Biochemist: This site poses a mixed chemical problem: an exposed strand and its loops offer backbone hydrogen-bonding groups beside greasy side chains, while a neighbouring helix adds more nonpolar surface dotted with polar groups. A binder has to satisfy both at once. The target is actinodefensin-associated protein B from Streptosporangiaceae, possibly one domain of it, and the binder is an antibody Fv. Numbering runs sequentially along each chain.
Target sequence: MSARVAPHIILTPLPLGGAIMMDKLTLGTAELGEAEMTLLRSILEGAERPQGELVEQMRHIGWLIVEGND
Starting binder, heavy and light chains: VH: QVQLQQSGPGLVKPSQTLSLTCGISGDKGSLRGYVWNWLRQSPSRGLEWLGRTAYFTDPMNDYAVSMKSRITINPDTSRNQFSLQLNSVTPEDTAVYYCARELRLGGIRLFGTFAVWGRGTLVTVSS VL: QSVLTQPPSASGTPGQRVTISCSGSSSIIERGVVNWYQQVPGKPPKLLIYYNDKRPSGVSDRFSGSKSGTSASLAISGLQSEDEADYYCEAVHGSLDGSVFGGGTKLTVL

A model of the two together, with the target as the first chain:
């Protein structure tokens, strides 16, 4: 399984930890805490499976794209 | 369940200021952490978005371009409410005014997705 | 004309499936987000469908949304008398400086 942030989503890491995600088409946003950003980074790098509540919410609205075999 | 309670006068004279308040109560009824909107509805114009206030660390306001010169939205955390002021009204501002909260999926805020609505306040602008 | 165009009326009989269309440009329909609201007379709008095809908790699975190209659709299956209401589409896109609503469709249940 691989995961990537959708092309219309801007992910901006914050200097003190965490991140802001923004949908540049609709201006929807999410603020990620340090733990959430660490998890997301691990998923994007392939070190962890794309699972959990945050991932399911982002997949649900198309902010995270998960591609797997099959 | 969050509940939105609107208050304010139903009759305003032309050139005066329309002022409405939306009180927030109920389960998960906190001003902080959400995006709060004013909209209106009239037979001639239908549903229109007027503006919003997003209150996280500090309030951040956005107004419809057509309204920017006349509108102010103020959050008030101490009273757990937010207000609408619309200056220099004309009869074209006659409408039912609604406050609304945007949908939130965990930490994700879906701007323009109005999930919870107040009951509406008819405001008539007439001499 | 409005940015989003809906038919002014629609009708059906109990048990039927009805669709309500919402037409706009590809930049706001295809590349934006479409929401749907139900409004019973004398009440505020109620969110039925968000993000094109998602249902909020508590909304019946008889309601579904879809979009393709320059058009979005709300489908209501198993029509019931309680579905008689006005239905509004809304589009959300950065170019709209917020959001815009269609003119509404009055659904009559015969």
């Amino acid at each position: 399984m691989s995961a990537r942030v959708a092309p219309h989503i801007i992910l901006t890491p914050l200097p003190l930890g965490g991140a802001i995600m923004m949908d540049k088409l609709t201006l929807g946003t999410a603020e990620l805490g340090e733990a959430e950003m660490t998890l997301l980074r691990s998923i994007l790098e392939g070190a962890e499976r794309p699972q959990g509540e945050l991932v399911e919410q982002m997949r649900h609205i198309g902010w995270l794209i998960v591609e797997g075999n099959d | 369940q969050v509940q939105l309670q609107q208050s304010g006068p139903g009759l305003v004279k032309p050139s005066q200021t329309l002022s409405l308040t939306c009180g927030i109560s109920g389960d998960k009824g906190s001003l902080r952490g959400y995006v709060w909107n004013w909209l209106r509805q009239s037979p001639s114009r239908g549903l229109e978005w007027l503006g919003r206030t997003a209150y996280f660390t500090d309030p951040m306001n956005d107004y419809a371009v057509s309204m920017k010169s006349r509108i102010t939205i103020n959050p008030d955390t101490s009273r757990n409410q937010f207000s609408l002021q619309l200056n220099s009204v004309t009869p074209e501002d006659t409408a039912v005014y609604y406050c609304a909260r945007e949908l939130r999926l965990g930490g994700i805020r879906l701007f323009g997705t109005f999930a919870v609505w107040g009951r509406g306040t008819l405001v008539t602008v007439s001499s | 004309q409005s940015v989003l165009t809906q038919p002014p009326s629609a009708s059906g009989t109990p048990g039927q499936r009805v669709t309500i269309s919402c037409s706009g440009s590809s930049s706001i329909i295809e590349r934006g987000v479409v929401n749907w609201y139900q409004q019973v007379p004398g009440k505020p709008p109620k969110l039925l469908i968000y993000y094109n095809d998602k249902r909020p908790s508590g909304v019946s699975d008889r309601f579904s949304g879809s979009k393709s190209g320059t058009s979005a659709s709300l489908a209501i299956s198993g029509l019931q008398s309680e579905d008689e209401a006005d239905y509004y589409c809304e589009a959300v896109h950065g170019s709209l400086d917020g959001s815009v609503f269609g003119g509404g469709t009055k659904l009559t249940v015969l």

Structural biologist: A caution first: the structures are computed, and so is every verdict we discuss; no affinity has been measured. In the starting model, heavy-chain Ile108 sits on target Ala30, Gln57, Met58, Ile61 and Trp63, and heavy-chain Phe111 covers target Leu27 and Gly28. The backbones of heavy-chain Arg109 and light-chain Gly94 hydrogen-bond to the backbones of target Thr29 and Leu25. Light-chain Tyr50, Tyr51 and Lys54 reach target His60, Asp23 and Ile61.

Biochemist: Take heavy-chain Arg109Asp + light-chain Arg31Asp, in CDR-H3 and CDR-L1. Is this mutant a downgrade from the starting sequence?

Structural biologist: No, a predicted upgrade, so it becomes the parent sequence. Position 109 keeps its backbone hydrogen bond to target Thr29, and Asp31 stays at the margin, near target Leu25 and Thr26. Heavy-chain Ile108 gains target Leu54, and heavy-chain Leu105 gains Gln57. Neither new side chain makes a strong contact of its own, so the contacts don't explain the gain, and the two mutations can't be separated here.

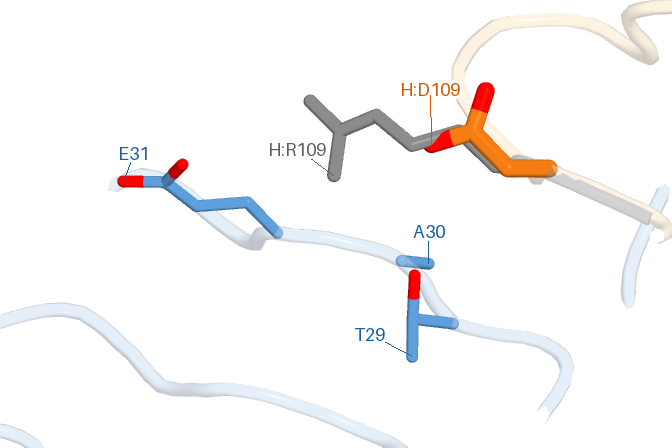
Heavy-chain Arg109Asp, old side chain gray and new one orange, with target Thr29, Ala30 and Glu31 in blue. In every panel, a dashed line is a polar contact in that particular model; the discussion ignores those that don't recur across predictions.

Biochemist: Next, light-chain Tyr51Phe + Val92Tyr. Tyr51, in CDR-L2, packs against target Ile61 and hydrogen-bonds to target Trp63; Val92, in CDR-L3, lies at the edge near target Thr26. Does this mutant bind more or less avidly?

Structural biologist: Far less avidly, by prediction, and the parent sequence stands. The model no longer settles on a reliable arrangement, so there are no new contacts to read. Phenylalanine keeps the ring but lacks the hydroxyl, which may cost the polar contact. Val92Tyr came along with it, though, so the blame can't be assigned.

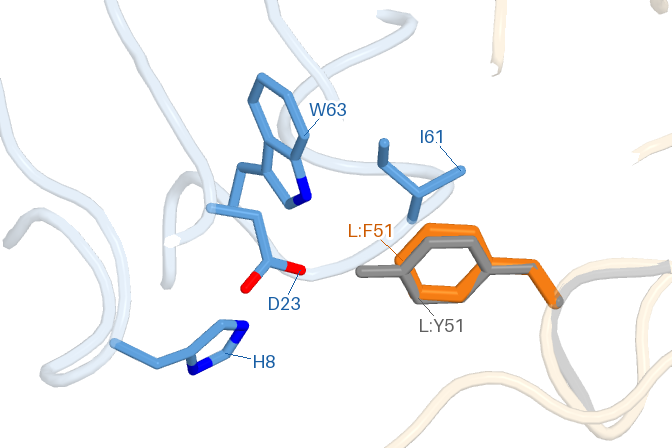
Light-chain Tyr51Phe laid onto the earlier design's pose, with target His8, Asp23, Ile61 and Trp63.

Biochemist: Now light-chain Gly94Glu, in CDR-L3. Glycine offers only its backbone hydrogen bond to target Leu25. Would the complex be more or less stable?

Structural biologist: More stable, according to the model, and Glu94 joins the parent sequence. The backbone bond to target Leu25 survives, and the new side chain also packs on target Leu25 and Leu27. The likely reason is size: glycine has no side chain to lay against those leucines. This mutation was made alone, so the predicted gain belongs to it.

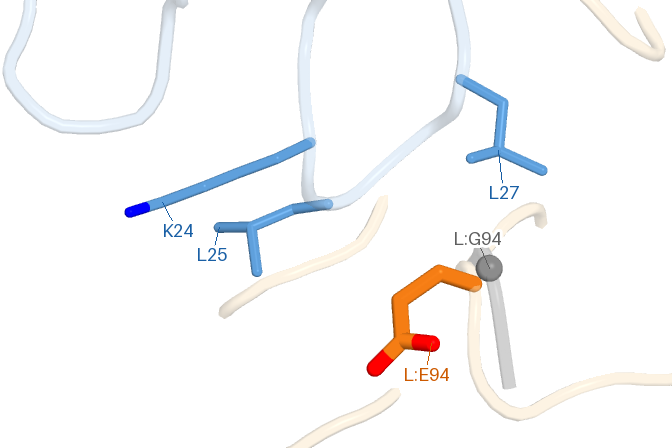
Light-chain Gly94Glu beside target Lys24, Leu25 and Leu27.

Biochemist: Heavy-chain Gly107Asp + Asp109Pro puts two changes in CDR-H3. Gly107 lies close to target Thr29, Ala30 and Glu31 without real packing, and Asp109 holds the backbone bond to Thr29. Is this a downgrade?

Structural biologist: Yes, a large one by prediction, and the parent sequence is unchanged. Confidence in the modelled interface collapses, the Thr29 bond included. One plausible cause is charge, since Asp107 would bring a second acid towards target Glu31. Proline at 109 could be just as responsible; the pair doesn't tell us.

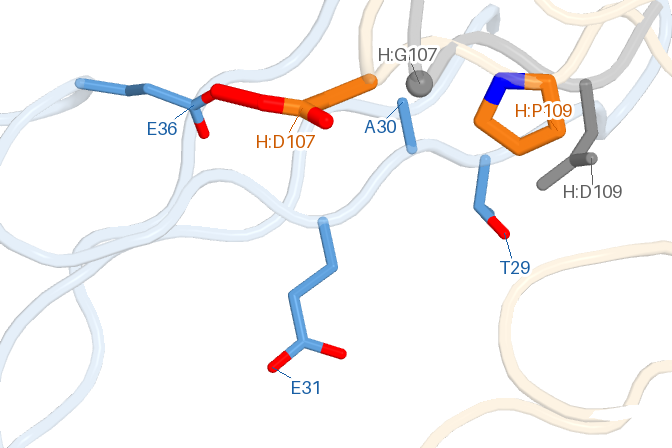
Heavy-chain Gly107Asp and Asp109Pro near target Thr29, Ala30, Glu31 and Glu36.

Biochemist: What about an uncharged polar group at the same place: heavy-chain Gly107Asn + light-chain Val92Ile? More avid or less?

Structural biologist: Less avid, the prediction says, so neither mutation is kept. Asn107 does gain a side-chain hydrogen bond to the backbone of target Glu31, and Ile92 packs on target Thr26 just as Val92 did. Meanwhile heavy-chain Ile108 picks up target Ala30 but gives up Leu54. Perhaps the new hydrogen bond doesn't repay the cost of stripping water from a polar side chain. An added contact is evidently no guarantee of a better prediction.

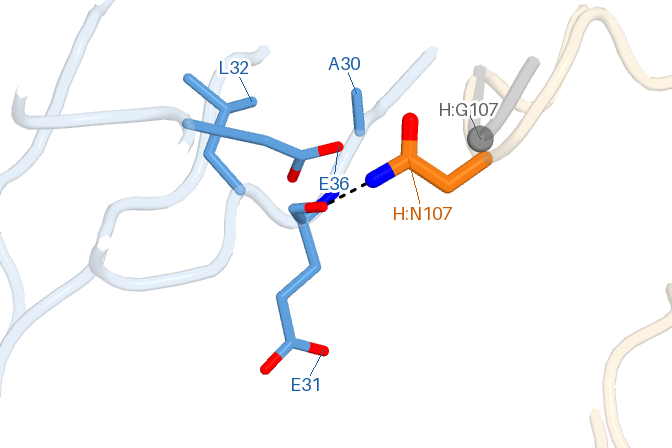
Heavy-chain Gly107Asn with target Ala30, Glu31, Leu32 and Glu36.

Biochemist: Heavy-chain Asp109Arg restores the starting residue at that position alone. Would the complex be more or less stable?

Structural biologist: Less stable, as predicted, and Asp109 stays. The backbone hydrogen bond to target Thr29 is there with either residue, so the listed contacts don't show why arginine does worse. The comparison is still useful: it isolates position 109, and suggests that aspartate contributed to the gain it first shared with light-chain Arg31Asp.

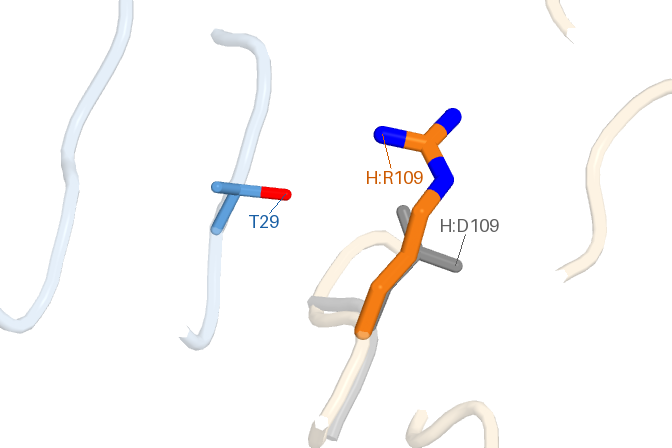
Heavy-chain Asp109Arg with target Thr29.

Biochemist: Consider heavy-chain Leu110Thr + light-chain Glu94Asp. Leu110, in CDR-H3, just reaches target Ile61; Glu94 packs on target Leu25 and Leu27 and keeps its backbone bond to Leu25. Is the mutant a downgrade?

Structural biologist: Yes, and a severe one in the prediction; the parent sequence holds. The model has no trustworthy placement for either new residue. Aspartate keeps the charge but is shorter than glutamate, so it may cover the leucines less well. Leu110Thr also swaps a greasy side chain for a polar one, and the two effects are entangled.

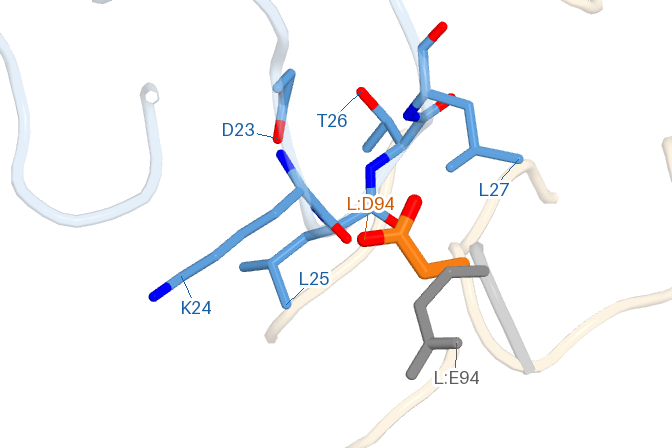
Light-chain Glu94Asp laid onto the earlier design's pose, with target Asp23, Lys24, Leu25, Thr26 and Leu27.

Biochemist: Heavy-chain Thr57Leu lies in CDR-H2, where Thr57 has no lasting contact with the target. Does the change make binding more or less avid?

Structural biologist: Less avid, by prediction, so Thr57 remains. Leu57 doesn't touch the target either. The one recorded shift is elsewhere: heavy-chain Ile108 gains packing on target Ala30, which ought to help if anything. The contacts leave this result unexplained.

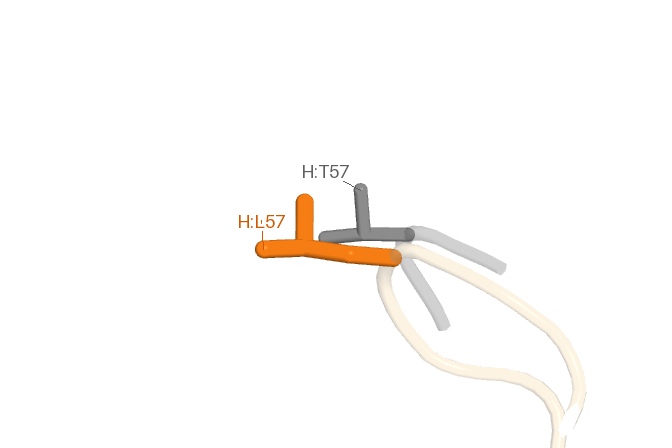
Heavy-chain Thr57Leu, with no target residue close enough to be drawn.

Biochemist: Now heavy-chain Asp109Ile + light-chain Glu94Ala, one nonpolar replacement in each chain's third loop. More stable or less?

Structural biologist: Less stable, the model suggests, and both mutations are dropped. Both backbone hydrogen bonds persist, to target Thr29 and Leu25. Ala94 still packs on target Leu27 but loses its packing on Leu25, while heavy-chain Phe111 gains Gly28. The smaller side chain at 94 may account for part of the loss, but Asp109Ile changed at the same time.

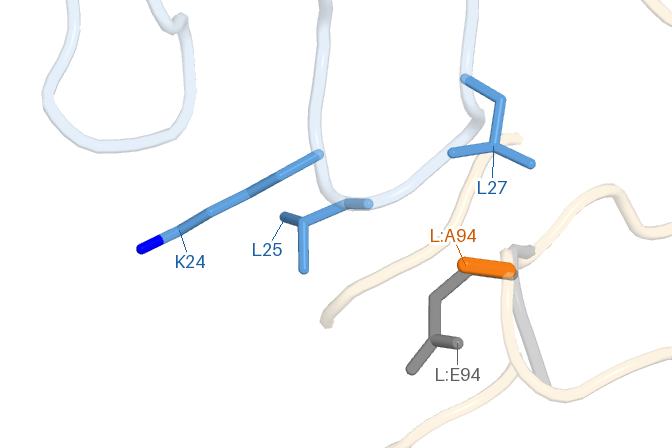
Light-chain Glu94Ala beside target Lys24, Leu25 and Leu27.

Biochemist: Light-chain Tyr51Thr tests the CDR-L2 tyrosine by itself. In the parent sequence, Tyr51 hydrogen-bonds to target Asp23 and Trp63 and packs on Ile61. Is this a downgrade?

Structural biologist: Yes, a steep one by prediction, so Tyr51 stays. The model loses its confident interface. Threonine keeps a hydroxyl but has neither the ring nor the reach of tyrosine, which probably leaves target Ile61 poorly covered. With no second mutation, the predicted loss belongs to this position.

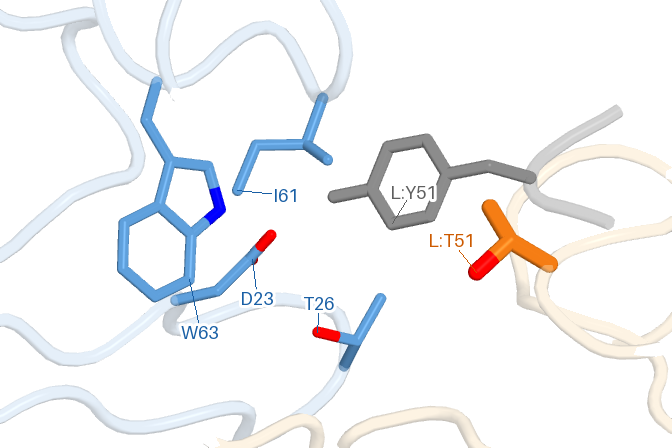
Light-chain Tyr51Thr with target Asp23, Thr26, Ile61 and Trp63.

Biochemist: Heavy-chain Asp109Leu tries a greasy side chain at 109 without any partner. More avid or less?

Structural biologist: Less avid, according to the prediction, and Asp109 is retained. Again the backbone bond to target Thr29 is intact, and Leu109 gains no packing. A nonpolar side chain that finds no nonpolar partner brings little benefit, which may be all there is to it.

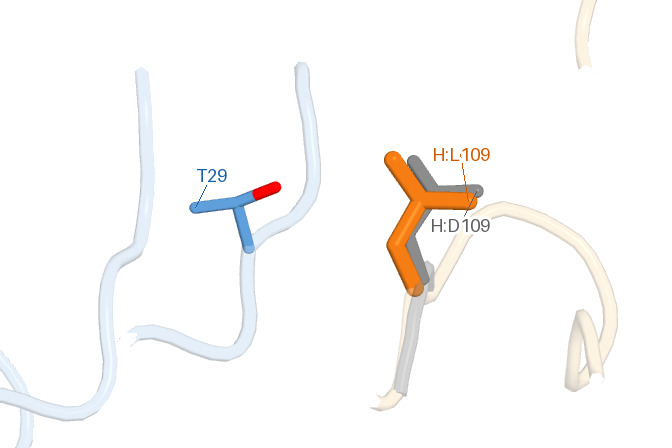
Heavy-chain Asp109Leu with target Thr29.

Biochemist: Heavy-chain Gly107Leu returns to the glycine near target Thr29, Ala30 and Glu31, this time with a large nonpolar side chain. Would the complex be more or less stable?

Structural biologist: More stable, by prediction, and Leu107 enters the parent sequence. It packs on target Glu36, which glycine didn't reach. There is a price: heavy-chain Ile108 loses target Leu54, and light-chain Tyr51 loses its hydrogen bond to Trp63. The extra bulk at 107 seems to be worth more than those losses, and it is the only mutation here.

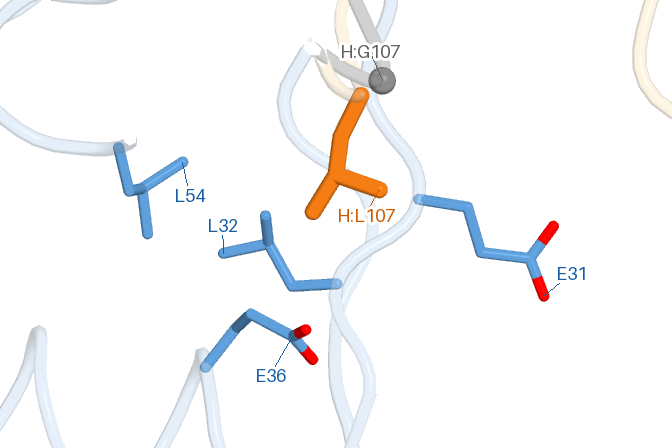
Heavy-chain Gly107Leu with target Glu31, Leu32, Glu36 and Leu54.

Biochemist: With Leu107 in place, take heavy-chain Asp109His + light-chain Glu94Ala. Glu94 now packs on target Lys24 and Leu25. Is this mutant a downgrade?

Structural biologist: No, a predicted upgrade, and both mutations carry forward. His109 keeps the backbone bond to target Thr29. Ala94 keeps the one to Leu25, gives up Lys24 and packs on Leu25 and Leu27. A small nonpolar side chain plausibly suits two leucines. Yet Glu94Ala also appeared in a losing pair, with Ile109 and before Leu107 was present, so its own contribution remains open.

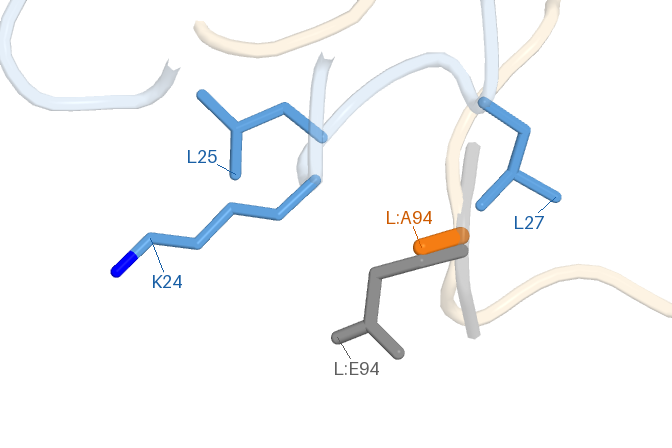
Light-chain Glu94Ala, as paired with Asp109His, beside target Lys24, Leu25 and Leu27.

Biochemist: Heavy-chain Leu107Ala + Ile108Thr trims two neighbours in CDR-H3. Leu107 packs on target Glu36, and Ile108 on Gln57, Met58, Ile61 and Trp63. More avid or less?

Structural biologist: Much less avid, as modelled, and the parent sequence keeps both residues. Ala107 loses its packing on target Glu36. Thr108 holds Ile61 and Trp63 but lets go of Gln57 and Met58. The probable reason is lost nonpolar surface, though the shares of the two mutations are unknown.

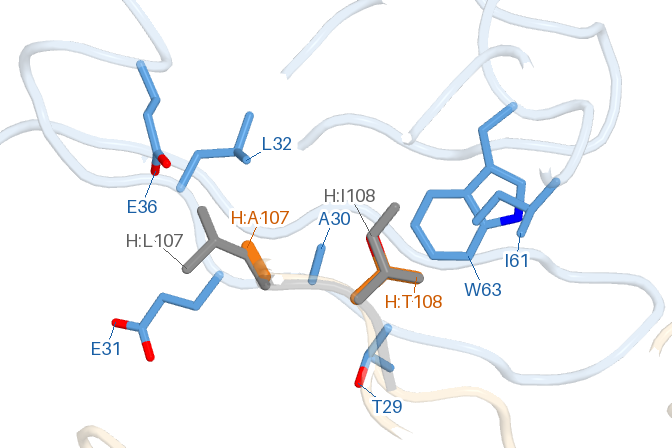
Heavy-chain Leu107Ala and Ile108Thr with target Thr29, Ala30, Glu31, Leu32, Glu36, Ile61 and Trp63.

Biochemist: Heavy-chain Leu105Gln + Leu110Thr makes two CDR-H3 leucines polar. Leu105 skirts target Gln57, His60 and Ile61, and Leu110 skirts Ile61. More stable or less?

Structural biologist: Far less stable, the prediction says, so both leucines stay. The contacts hardly move: Gln105 has the same marginal neighbours, and Thr110 merely adds target Gly28. Lost greasy character near Ile61 could matter, but contacts this similar don't account for so large a drop.

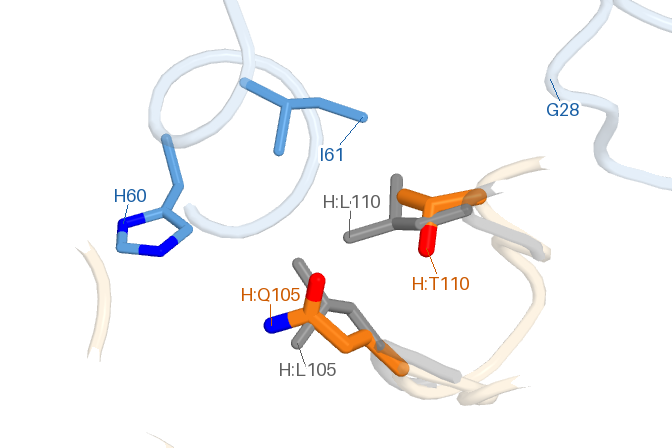
Heavy-chain Leu105Gln and Leu110Thr with target Gly28, His60 and Ile61.

Biochemist: Heavy-chain Leu105Ile + light-chain Ala94Gly is a gentler pair: one leucine isomer, and one methyl group removed. Is it a downgrade?

Structural biologist: Yes, a predicted downgrade, and the parent sequence is kept. Ile105 gains packing on target Gln57, and heavy-chain Thr57 gains a hydrogen bond to Glu31. Gly94 retains the backbone bond to target Leu25 but loses the packing on Leu25 and Leu27. That missing side chain is the likelier cause, although Leu105Ile isn't excluded.

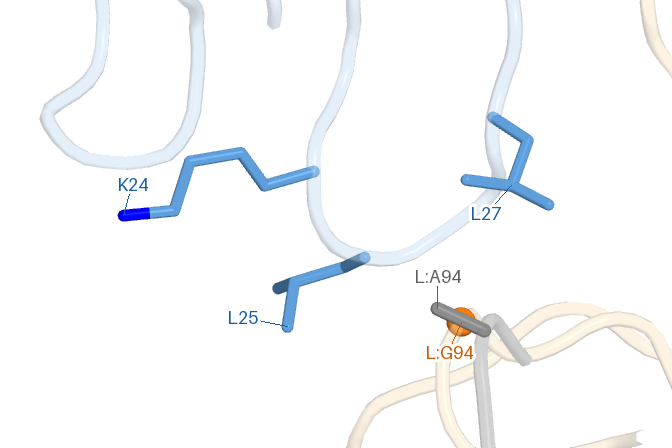
Light-chain Ala94Gly beside target Lys24, Leu25 and Leu27.

Biochemist: Finally, heavy-chain Lys28Ser, in CDR-H1, where Lys28 has no steady contact with the target. Does binding become more or less avid?

Structural biologist: Apparently neither; predicted binding is about the same, and the parent sequence keeps Lys28. Ser28 makes no steady contact either, which fits a position outside the interface.

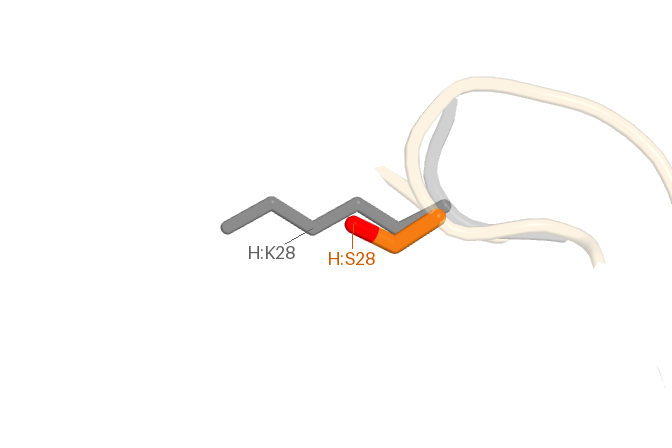
Heavy-chain Lys28Ser, with no target residue close enough to be drawn.

Biochemist: Then which sequence stands at the end?

Structural biologist: The one with heavy-chain Gly107Leu and Arg109His, and light-chain Arg31Asp and Gly94Ala. It is predicted to be far better than the start, with a confident modelled interface.
Final binder, heavy and light chains: VH: QVQLQQSGPGLVKPSQTLSLTCGISGDKGSLRGYVWNWLRQSPSRGLEWLGRTAYFTDPMNDYAVSMKSRITINPDTSRNQFSLQLNSVTPEDTAVYYCARELRLGLIHLFGTFAVWGRGTLVTVSS VL: QSVLTQPPSASGTPGQRVTISCSGSSSIIEDGVVNWYQQVPGKPPKLLIYYNDKRPSGVSDRFSGSKSGTSASLAISGLQSEDEADYYCEAVHASLDGSVFGGGTKLTVL

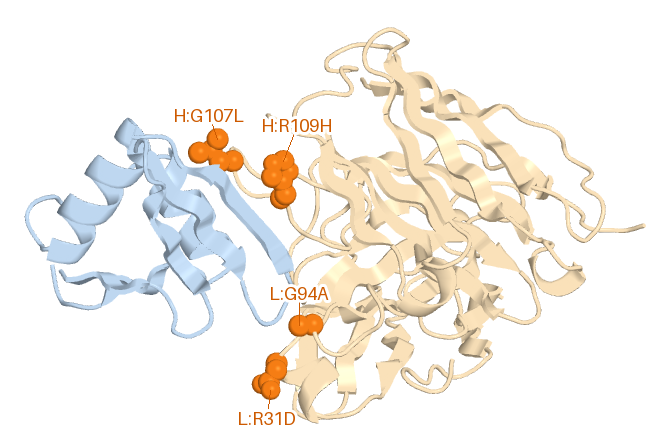
The whole final complex, target pale blue and binder pale orange, with the side chains that differ from the start as orange spheres.

Biochemist: So what does this target want from a binder?

Structural biologist: The predictions favor a greasy CDR-H3 ridge. Heavy-chain Ile108 covers target Gln57, Met58, Ile61 and Trp63, and a large nonpolar residue at 107 reaches Glu36. Aspartate or asparagine at 107 did badly, though only in pairs. Leucines at 105 and 110 look worth keeping, again on paired evidence.

Heavy-chain 109 serves through its backbone bond to target Thr29. Aspartate beats arginine and leucine there in single changes; histidine is in the final design, but its gain came with Ala94.

In the light chain, Tyr51 needs both its ring and its reach; threonine fails alone, and phenylalanine failed alongside Val92Tyr. Position 94 needs its backbone bond to target Leu25 plus a side chain that packs on the leucines. Glutamate beats glycine outright, while the preference for alanine over glutamate depends on its company. Light-chain Tyr50 and Lys54 both hydrogen-bond at target His60, and were never varied.

What to avoid, then, is polar trimming of the CDR-H3 ridge, loss of Tyr51, and a bare glycine at light-chain 94. And count contacts with caution: several mutants gained one and were still predicted to be worse.